# Designing a nanobody against a Sphingomonas RraB domain protein

The target is the regulator of ribonuclease activity B domain-containing protein from Sphingomonas.

Target sequence: MTVSGADRSVLSQLKEHGDHPAVPRPVMHFFYGDRAELYDVAERLERPGWQEVELARGADDFRLVATKITDLLDNSVSEMMADVEQALSGLNVTYDGWETSIEKPN

Starting nanobody, numbered sequentially along the chain: QVQLVESGGGLVQAGGSLRLSCAASGYIDDLLSMGWFRQAPGKEREGVAAMTLRHDVTLYADSVKGRFTISRDKGKNTVYLQMDSLKPEDTATYYCAASPFMISDDDADHWGQGTQVTVSS

Backbone model:
Amino acid sequence: MTVSGADRSVLSQLKEHGDHPAVPRPVMHFFYGDRAELYDVAERLERPGWQEVELARGADDFRLVATKITDLLDNSVSEMMADVEQALSGLNVTYDGWETSIEKPN
Amino acid sequence: QVQLVESGGGLVQAGGSLRLSCAASGYIDDLLSMGWFRQAPGKEREGVAAMTLRHDVTLYADSVKGRFTISRDKGKNTVYLQMDSLKPEDTATYYCAASPFMISDDDADHWGQGTQVTVSS
Repeated sequence: MTVSGADRSVLSQLKEHGDHPAVPRPVMHFFYGDRAELYDVAERLERPGWQEVELARGADDFRLVATKITDLLDNSVSEMMADVEQALSGLNVTYDGWETSIEKPN
Repeated sequence: QVQLVESGGGLVQAGGSLRLSCAASGYIDDLLSMGWFRQAPGKEREGVAAMTLRHDVTLYADSVKGRFTISRDKGKNTVYLQMDSLKPEDTATYYCAASPFMISDDDADHWGQGTQVTVSS
């Protein structure tokens, strides 16, 4: 279960623009917080399918971008979001959602 | 209805620099990304650089990392591509692109007309 209402809304927007959810694509996730806690998030996301992470200095805090290569079928979205939830557990880190591309079979 | 207008192309010697600009207008409130593609004669169009507009994350093709920089003005709908250490293989038509999602490796929703960059040896 379960794809959240917010995630369902993004999936619906992608589908309206022609996305084929079974096609794997990079999905970027955005985290904000202090440097030490963002390193903890990055370590916890060392799991299958998660690729390069990028840490950058922002105005008031740091930003981590973590990318998962995944399709957007409901089971895959649920797994991806469970990974994020587990990575955030117990940390003072702001999660600011995910963004991805429209993918078409070619 | 999104219009993208590129400027800044031209002829430059190898090792030189150029700065491309792309101004977006029209129905732009839903855009989440902007970027640059290029196409040399006889080759497929390829992504060069992209930038997310909500988070200012930048992405680059391996062939241009360390030489090209994408940026934008805060509060403006203009993105730039600073191209340094140019090589003859960078010769191409450069296209500005935009999307209400992330720009993919090979496609986007909106395209400019293109500006020619020629790097002489």

All structures and binding outcomes here are computational predictions, and none has been measured.

## L59F/F101M

Q: In the binder's CDR3, Phe101 packs against the target's Gln13, Leu14, His17 and Ile102, while Leu59 in CDR2 has no steady contact. What does L59F/F101M do?

A: Predicted binding is greatly reduced, and the starting design remains the running best. No reliable pose emerges. Flexible methionine may fill the space beside the target helix less well than a flat ring, though Phe59 could also be responsible.

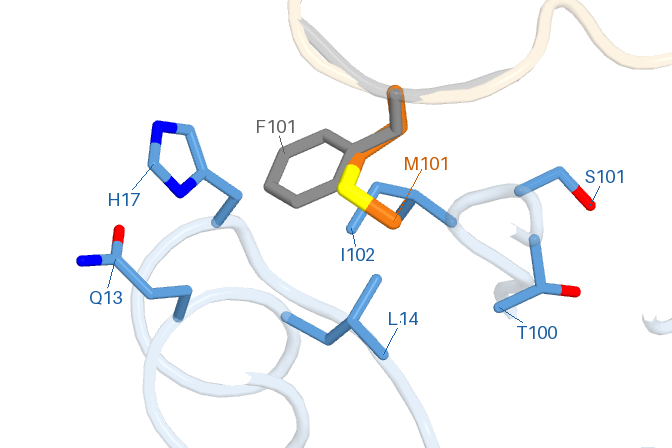
F101M overlaid on the earlier pose near target Gln13, Leu14, His17 and Ile102, with the old side chain gray, the new one orange and the target blue. Throughout, dashed lines are the polar contacts of just the one model drawn; the text counts only contacts that most of the models share.

## T52L/F101D

Q: Binder Thr52 in CDR2 only grazes target Met28 and Glu99, while Phe101 rests against the target helix. How does T52L/F101D fare?

A: It ranks far worse and is dropped. The complex cannot be modelled with confidence. A likely cause is the cost of burying charged aspartate beside target Leu14 and Ile102.

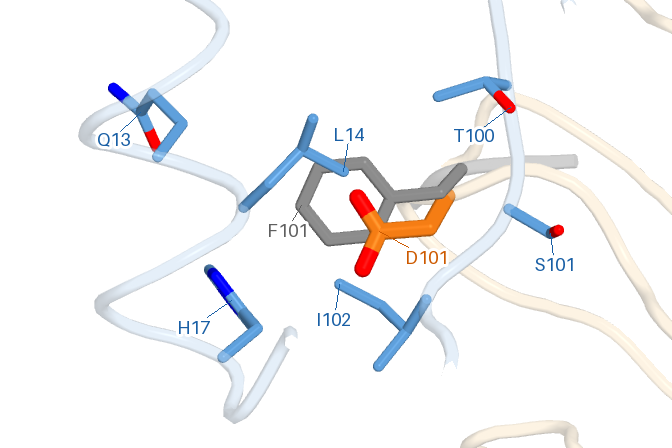
F101D overlaid on the earlier pose near target Leu14, His17 and Ile102.

## R54K/H55I

Q: In CDR2, binder Arg54 brushes target Glu99. His55 packs against target Phe30 and Tyr32, hydrogen-bonds to Asp96, and reaches Arg63 through a backbone hydrogen bond. What follows from R54K/H55I?

A: The pair is predicted to impair binding severely and is not kept. Its placement is uncertain. Lysine preserves the charge, so suspicion falls on isoleucine, which has neither histidine's ring nor its hydrogen-bonding nitrogens.

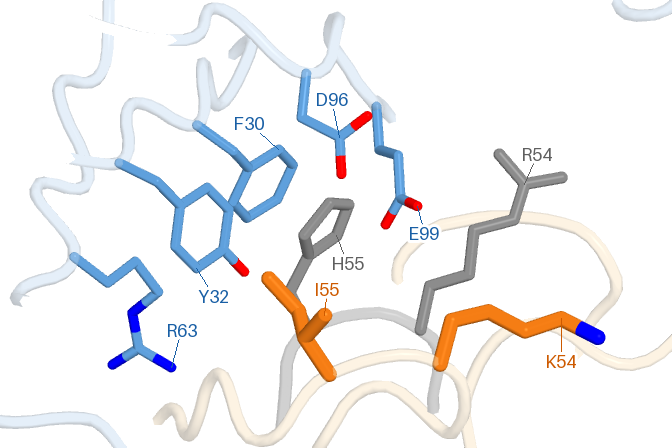
H55I and R54K overlaid on the earlier pose near target Phe30, Tyr32, Asp96 and Glu99.

## L32I/R54S/S104T

Q: Binder Leu32 in CDR1 and Arg54 both skim target Glu99, while Ser104 in CDR3 skims target Ser101 and Glu103. What is the effect of L32I/R54S/S104T?

A: Predicted binding falls sharply, so the starting design stays. Ile32 and Thr104 remain marginal, and Ser54 gains a hydrogen bond to target Glu99. These contacts do not explain the loss, although removing a positive charge near glutamate may contribute.

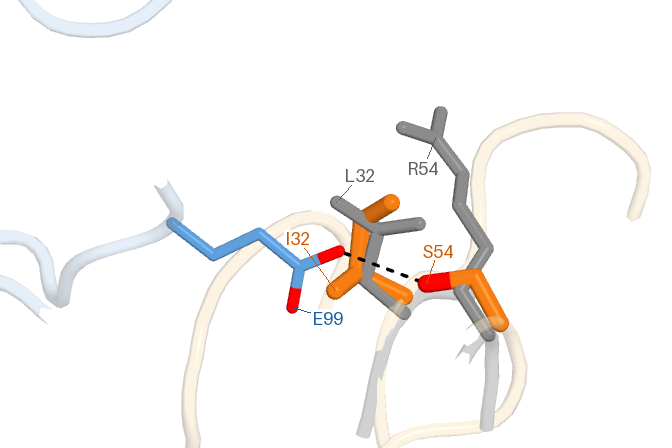
R54S and L32I beside target Glu99.

## S104N/D107Y

Q: Binder Ser104 lies at the fringe of target Ser101 and Glu103, and Asp107, also in CDR3, has no lasting contact. How does S104N/D107Y compare?

A: Predicted binding is improved, and this variant becomes the running best. Asn104 packs against target Ser101 and hydrogen-bonds to Glu103 and the backbone of Ile102, while Tyr107 lies against Ile102. The amide probably satisfies the loop's polar groups as the ring covers its nonpolar side, but their shares cannot be separated.

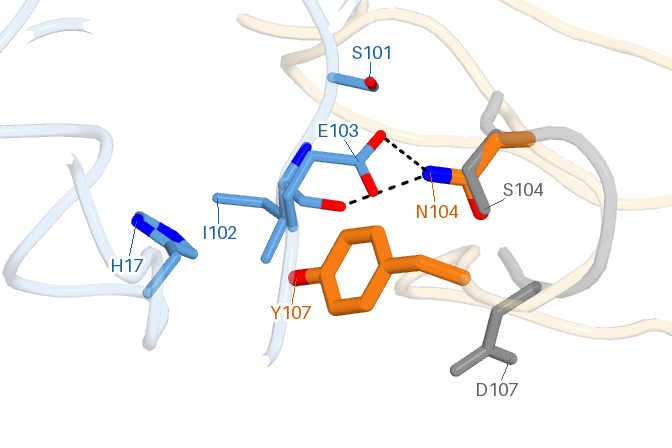
S104N and D107Y with target Ser101, Ile102 and Glu103.

## V57W/M102R/Y107F

Q: Binder Val57 in CDR2 contacts target Met28 and Phe30, and Tyr107 contacts Ile102. Binder Met102 in CDR3 lies along target Met28, Glu99, Thr100 and Ser101, pairing backbones with Thr100. What does V57W/M102R/Y107F do?

A: It is predicted to destabilize the complex greatly and is discarded. No dependable pose is found. Tryptophan may be too bulky for valine's place on the target sheet, but the other replacements cannot be cleared.

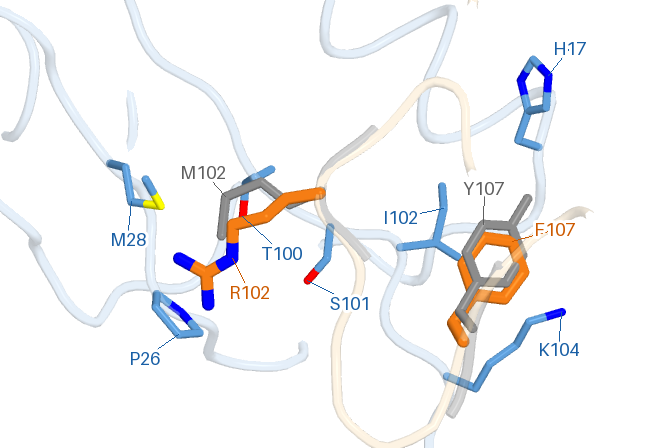
M102R and Y107F near target Met28, Thr100, Ser101 and Ile102.

## T52M/D106N

Q: Binder Thr52 hardly reaches target Met28 and Glu99, and Asp106 in CDR3 makes no steady contact. How does T52M/D106N rank?

A: It ranks better and becomes the running best. Met52 packs against both target residues, plausibly because its longer chain spans a gap. Asn106 still has no partner, though shedding a negative charge may suit this acidic target. Elsewhere, binder Val57 gains target Arg63, binder Leu59 gains Met28, and binder Met102 trades Glu99 for Pro26.

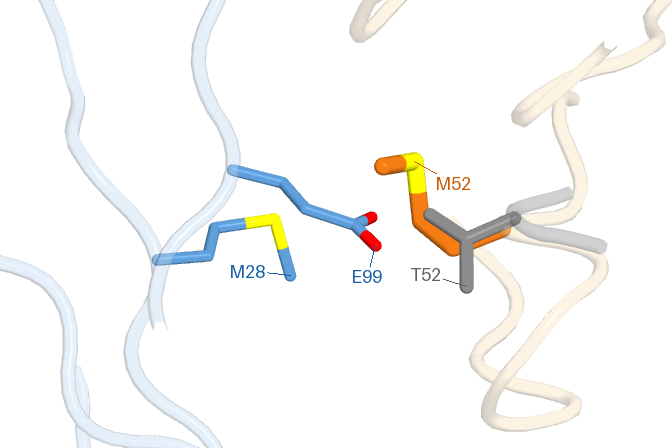
T52M with target Met28 and Glu99.

## L32I/M102K

Q: Binder Leu32 now packs against target Glu99. Binder Met102 contacts target Pro26, Met28, Thr100 and Ser101, with a backbone hydrogen bond to Thr100. What comes of L32I/M102K?

A: The pair is predicted to improve binding, and both replacements are carried forward. Ile32 holds the same contact, and Lys102 keeps all but Pro26, so the contacts leave the gain unexplained. Lysine's long stem may pack like methionine while its charge complements nearby glutamates.

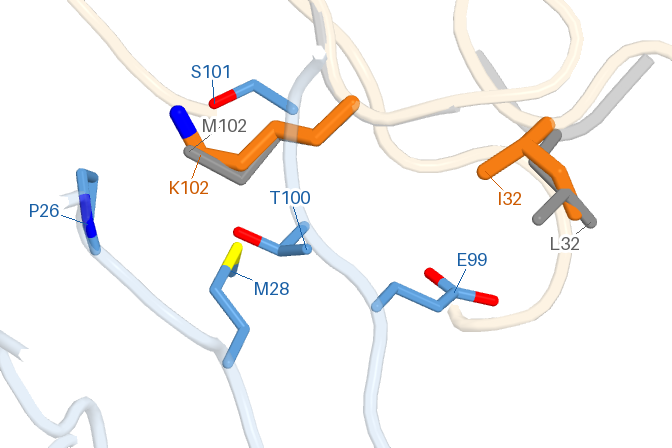
M102K and L32I with target Pro26, Met28, Glu99 and Thr100.

## L59T/Y107M

Q: Binder Leu59 leans on target Met28, and binder Tyr107 on target Ile102. What happens with L59T/Y107M?

A: Predicted binding is much reduced, and the running best stands. Thr59 and binder Met52 both lose target Met28, while Met107 only grazes target Ile102 and Lys104. Thinner nonpolar packing at both sites is the likely cost.

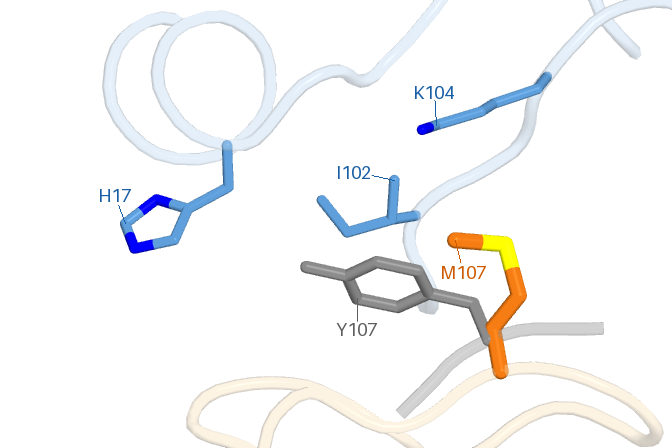
Y107M near target His17, Ile102 and Lys104.

## M52S/V57A/Y107N

Q: Binder Met52 packs against target Met28 and Glu99, Val57 against Phe30 and Arg63, and Tyr107 against Ile102. How does M52S/V57A/Y107N fare?

A: It ranks worse and is set aside. Ser52 hydrogen-bonds to target Glu99 but loses the packing. Ala57 merely brushes target Met28, Phe30, Arg63 and Val65, and Asn107 scarcely reaches Ile102. The new bond apparently cannot repay the surface lost with smaller side chains.

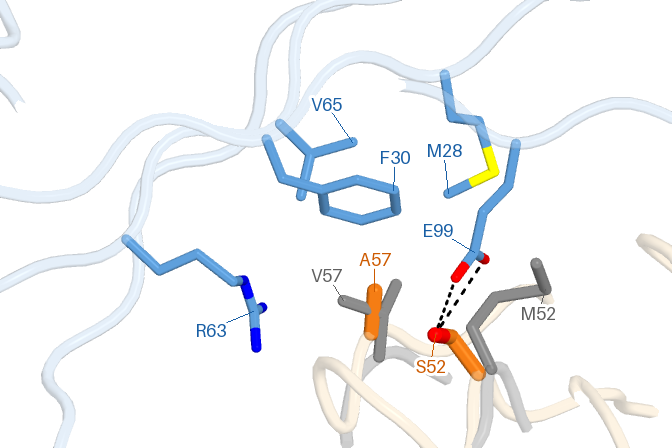
V57A and M52S with target Met28, Phe30, Arg63 and Glu99.

## N104E/Y107H

Q: Binder Asn104 packs against target Ser101 and hydrogen-bonds to Glu103 and the Ile102 backbone, while Tyr107 covers Ile102. What does N104E/Y107H do?

A: Predicted binding is reduced, so neither replacement stays. His107 still packs against target Ile102. Glu104 packs against and hydrogen-bonds to Ser101, but loses asparagine's bonds and sits near target Glu103, which probably repels it.

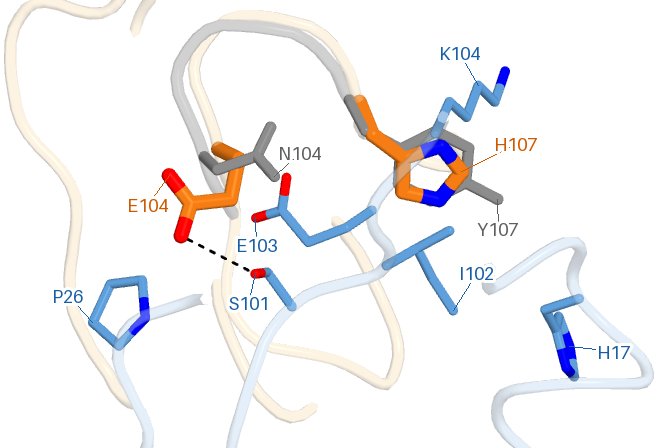
N104E and Y107H with target Ser101, Ile102 and Glu103.

## H55L/Y107T

Q: Binder His55 now packs against target Phe30, Tyr32 and Asp96, with a hydrogen bond to Tyr32 and a backbone one to Arg63. Tyr107 contacts target Ile102. How does H55L/Y107T compare?

A: It ranks far worse and is dropped. The model yields no trustworthy pose. As with isoleucine earlier, an aliphatic residue at 55 seems ill suited to this aromatic and polar patch, though losing the ring at 107 may also matter.

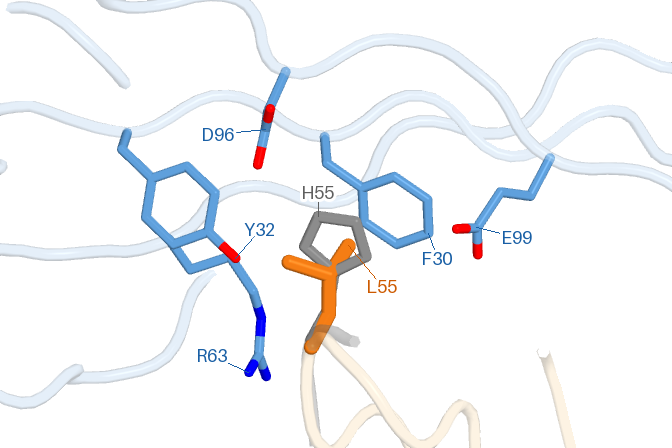
H55L overlaid on the earlier pose near target Phe30, Tyr32, Arg63 and Asp96.

## L59F/F101Y

Q: Binder Leu59 touches target Met28, and Phe101 nestles among target Gln13, Leu14, His17 and Ile102. What is the effect of L59F/F101Y?

A: The variant is predicted to impair binding strongly and is not kept. Phe59 retains target Met28, while Tyr101 loses Gln13 and gains a hydrogen bond to His17. Such modest changes explain little, though the hydroxyl may fit poorly or Phe59 may crowd its neighbors.

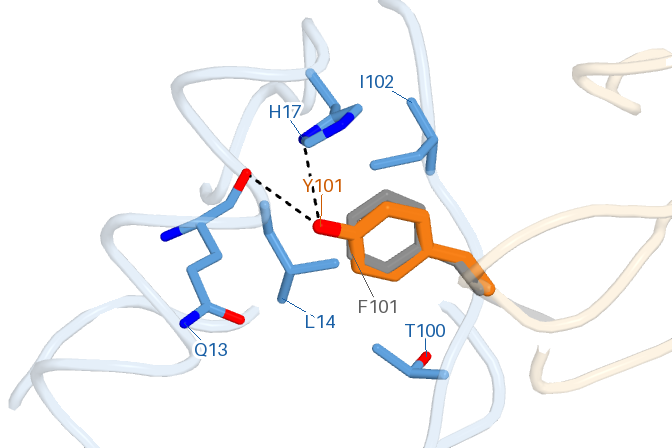
F101Y with target Gln13, Leu14, His17 and Ile102.

## I32V/F101L

Q: Binder Ile32 rests on target Glu99, and Phe101 bridges the target helix and Ile102. What follows from I32V/F101L?

A: Predicted binding drops steeply, leaving the running best in place. Val32 keeps target Glu99, but Leu101 holds only Leu14 and His17, suggesting that it is too small to form the bridge. Binder Met52 loses target Met28, and binder His55 exchanges its Tyr32 bond and Asp96 packing for a bond to Asp96. Binder Lys102 adds a backbone hydrogen bond with target Ser101.

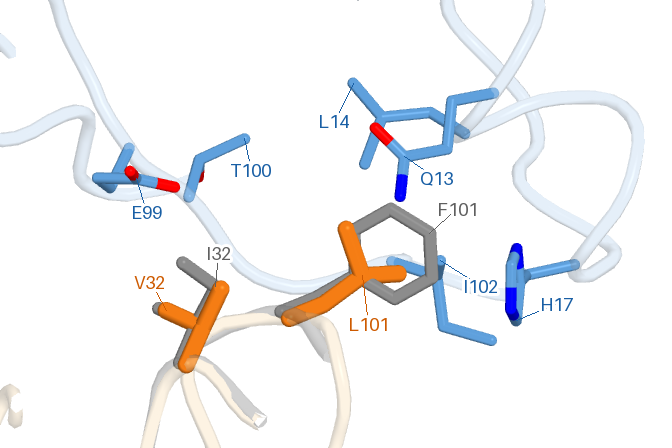
F101L and I32V with target Leu14, His17, Glu99 and Ile102.

## V57L/L59G/K102Q

Q: Binder Val57 contacts target Phe30 and Arg63, and Leu59 contacts Met28. Binder Lys102 lies along target Met28, Thr100 and Ser101, pairing backbones with Thr100. How does V57L/L59G/K102Q rank?

A: It ranks far worse and is discarded. Leu57 trades target Arg63 for Met28, and Gly59 loses contact. Gln102 keeps lysine's contacts and adds target Glu99, hydrogen-bonding to its backbone. Binder Met52 gains target Phe30, and binder His55 bonds to Glu99. Losing the Leu59 side chain or lysine's charge may outweigh these additions.

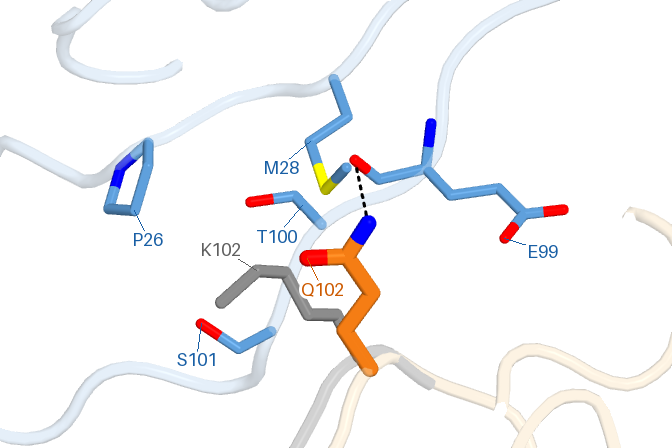
K102Q with target Met28, Glu99, Thr100 and Ser101.

## K102L/N104E

Q: Binder Lys102 pairs backbones with target Thr100 and packs against it, Met28 and Ser101. Asn104 bonds to target Ile102 and Glu103. What does K102L/N104E do?

A: The pair is predicted to destabilize the complex markedly and is not adopted. Leu102 preserves lysine's contacts, but binder Met52 loses target Met28. Glu104 packs against target Pro26 and Ser101, bonding to the latter, and again lies near Glu103. Both replacements make the binder more negative, which probably disfavors this acidic loop.

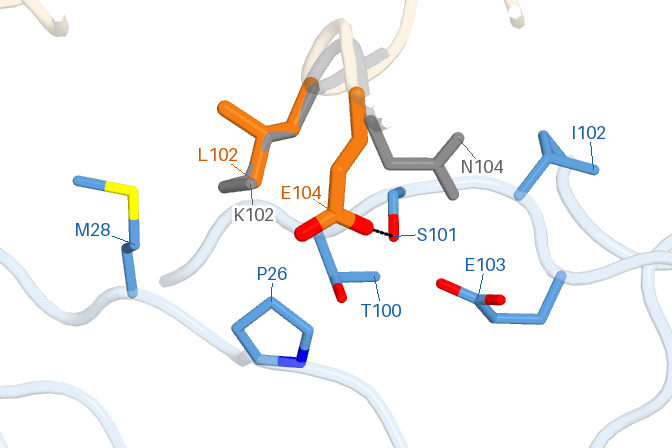
K102L and N104E with target Met28, Thr100, Ser101 and Glu103.

## R54Y/N104T

Q: Binder Arg54 just reaches target Glu99, while Asn104 engages target Ser101, Ile102 and Glu103. How does R54Y/N104T fare?

A: Predicted binding is greatly reduced, and the running best is retained. The pose shifts, neither new residue makes steady contact, and binder Met52 loses target Met28. Threonine probably cannot reproduce the amide's hydrogen bonds, and arginine's charge may again be missed.

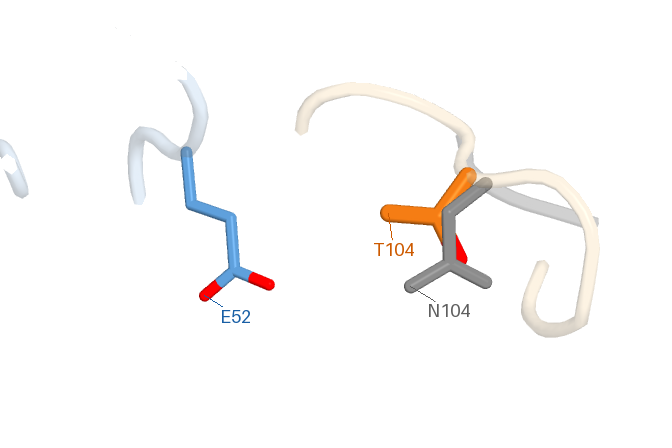
N104T with the old binder overlaid on the new pose, showing target Glu52.

## P100R/I103L/A108V

Q: Binder Pro100, Ile103 and Ala108, all in CDR3, have no steady target contacts. What comes of P100R/I103L/A108V?

A: The variant is predicted to improve binding and becomes the running best. Arg100 packs against and hydrogen-bonds to target His17, while Leu103 and Val108 make no lasting contact. Binder Tyr107 also gains His17, and binder Asn106 bonds to target Glu103. Arginine's reach is a plausible cause, but any of the replacements could have adjusted the loop.

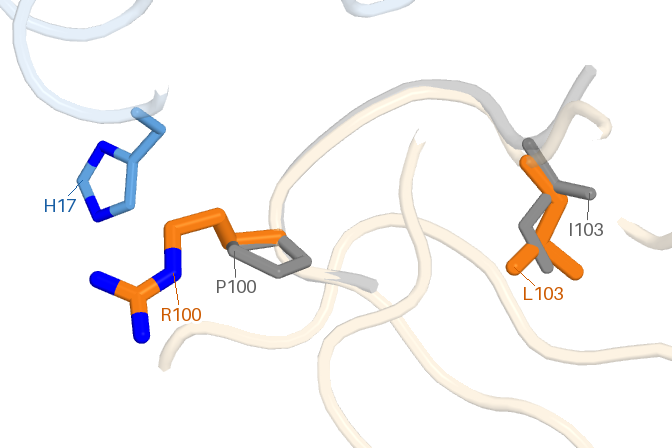
P100R and I103L near target His17.

## The overall best design

This last variant is the overall best. It ranks far better than the start, and its interface is predicted with confidence. It carries L32I/T52M/P100R/M102K/I103L/S104N/D106N/D107Y/A108V.

Final sequence: QVQLVESGGGLVQAGGSLRLSCAASGYIDDLISMGWFRQAPGKEREGVAAMMLRHDVTLYADSVKGRFTISRDKGKNTVYLQMDSLKPEDTATYYCAASRFKLNDNYVDHWGQGTQVTVSS

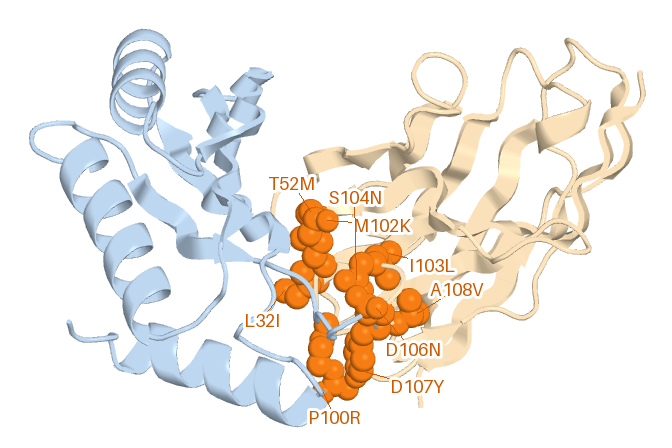
The whole final complex, with the target pale blue, the binder pale orange and side chains that differ from the start as orange spheres.

## What this target wants from a binder

On the target's sheet, the predictions favor binder His55, a polar ring that meets Phe30, Tyr32 and Asp96. Nonpolar side chains surround it: compact Val57 against target Phe30, Arg63 and Val65, long Met52 and Leu59 against Met28, and Ile32 against Glu99.

At the target's helix, they favor binder Phe101 bridging to Ile102, with Arg100 reaching His17 and aromatic Tyr107 covering His17 and Ile102. Along the target's loop, they favor a long, positive Lys102 on the binder, pairing backbones with Thr100, and neutral amides at binder positions 104 and 106 to hydrogen-bond with Glu103.

The predictions disfavor replacing binder Phe101 or Arg54, putting aliphatic residues at 55, shrinking the side chains at 52, 57, 59 or 107, and placing a negative charge at 104. Because replacements always came in groups, these preferences are inferences from patterns across variants.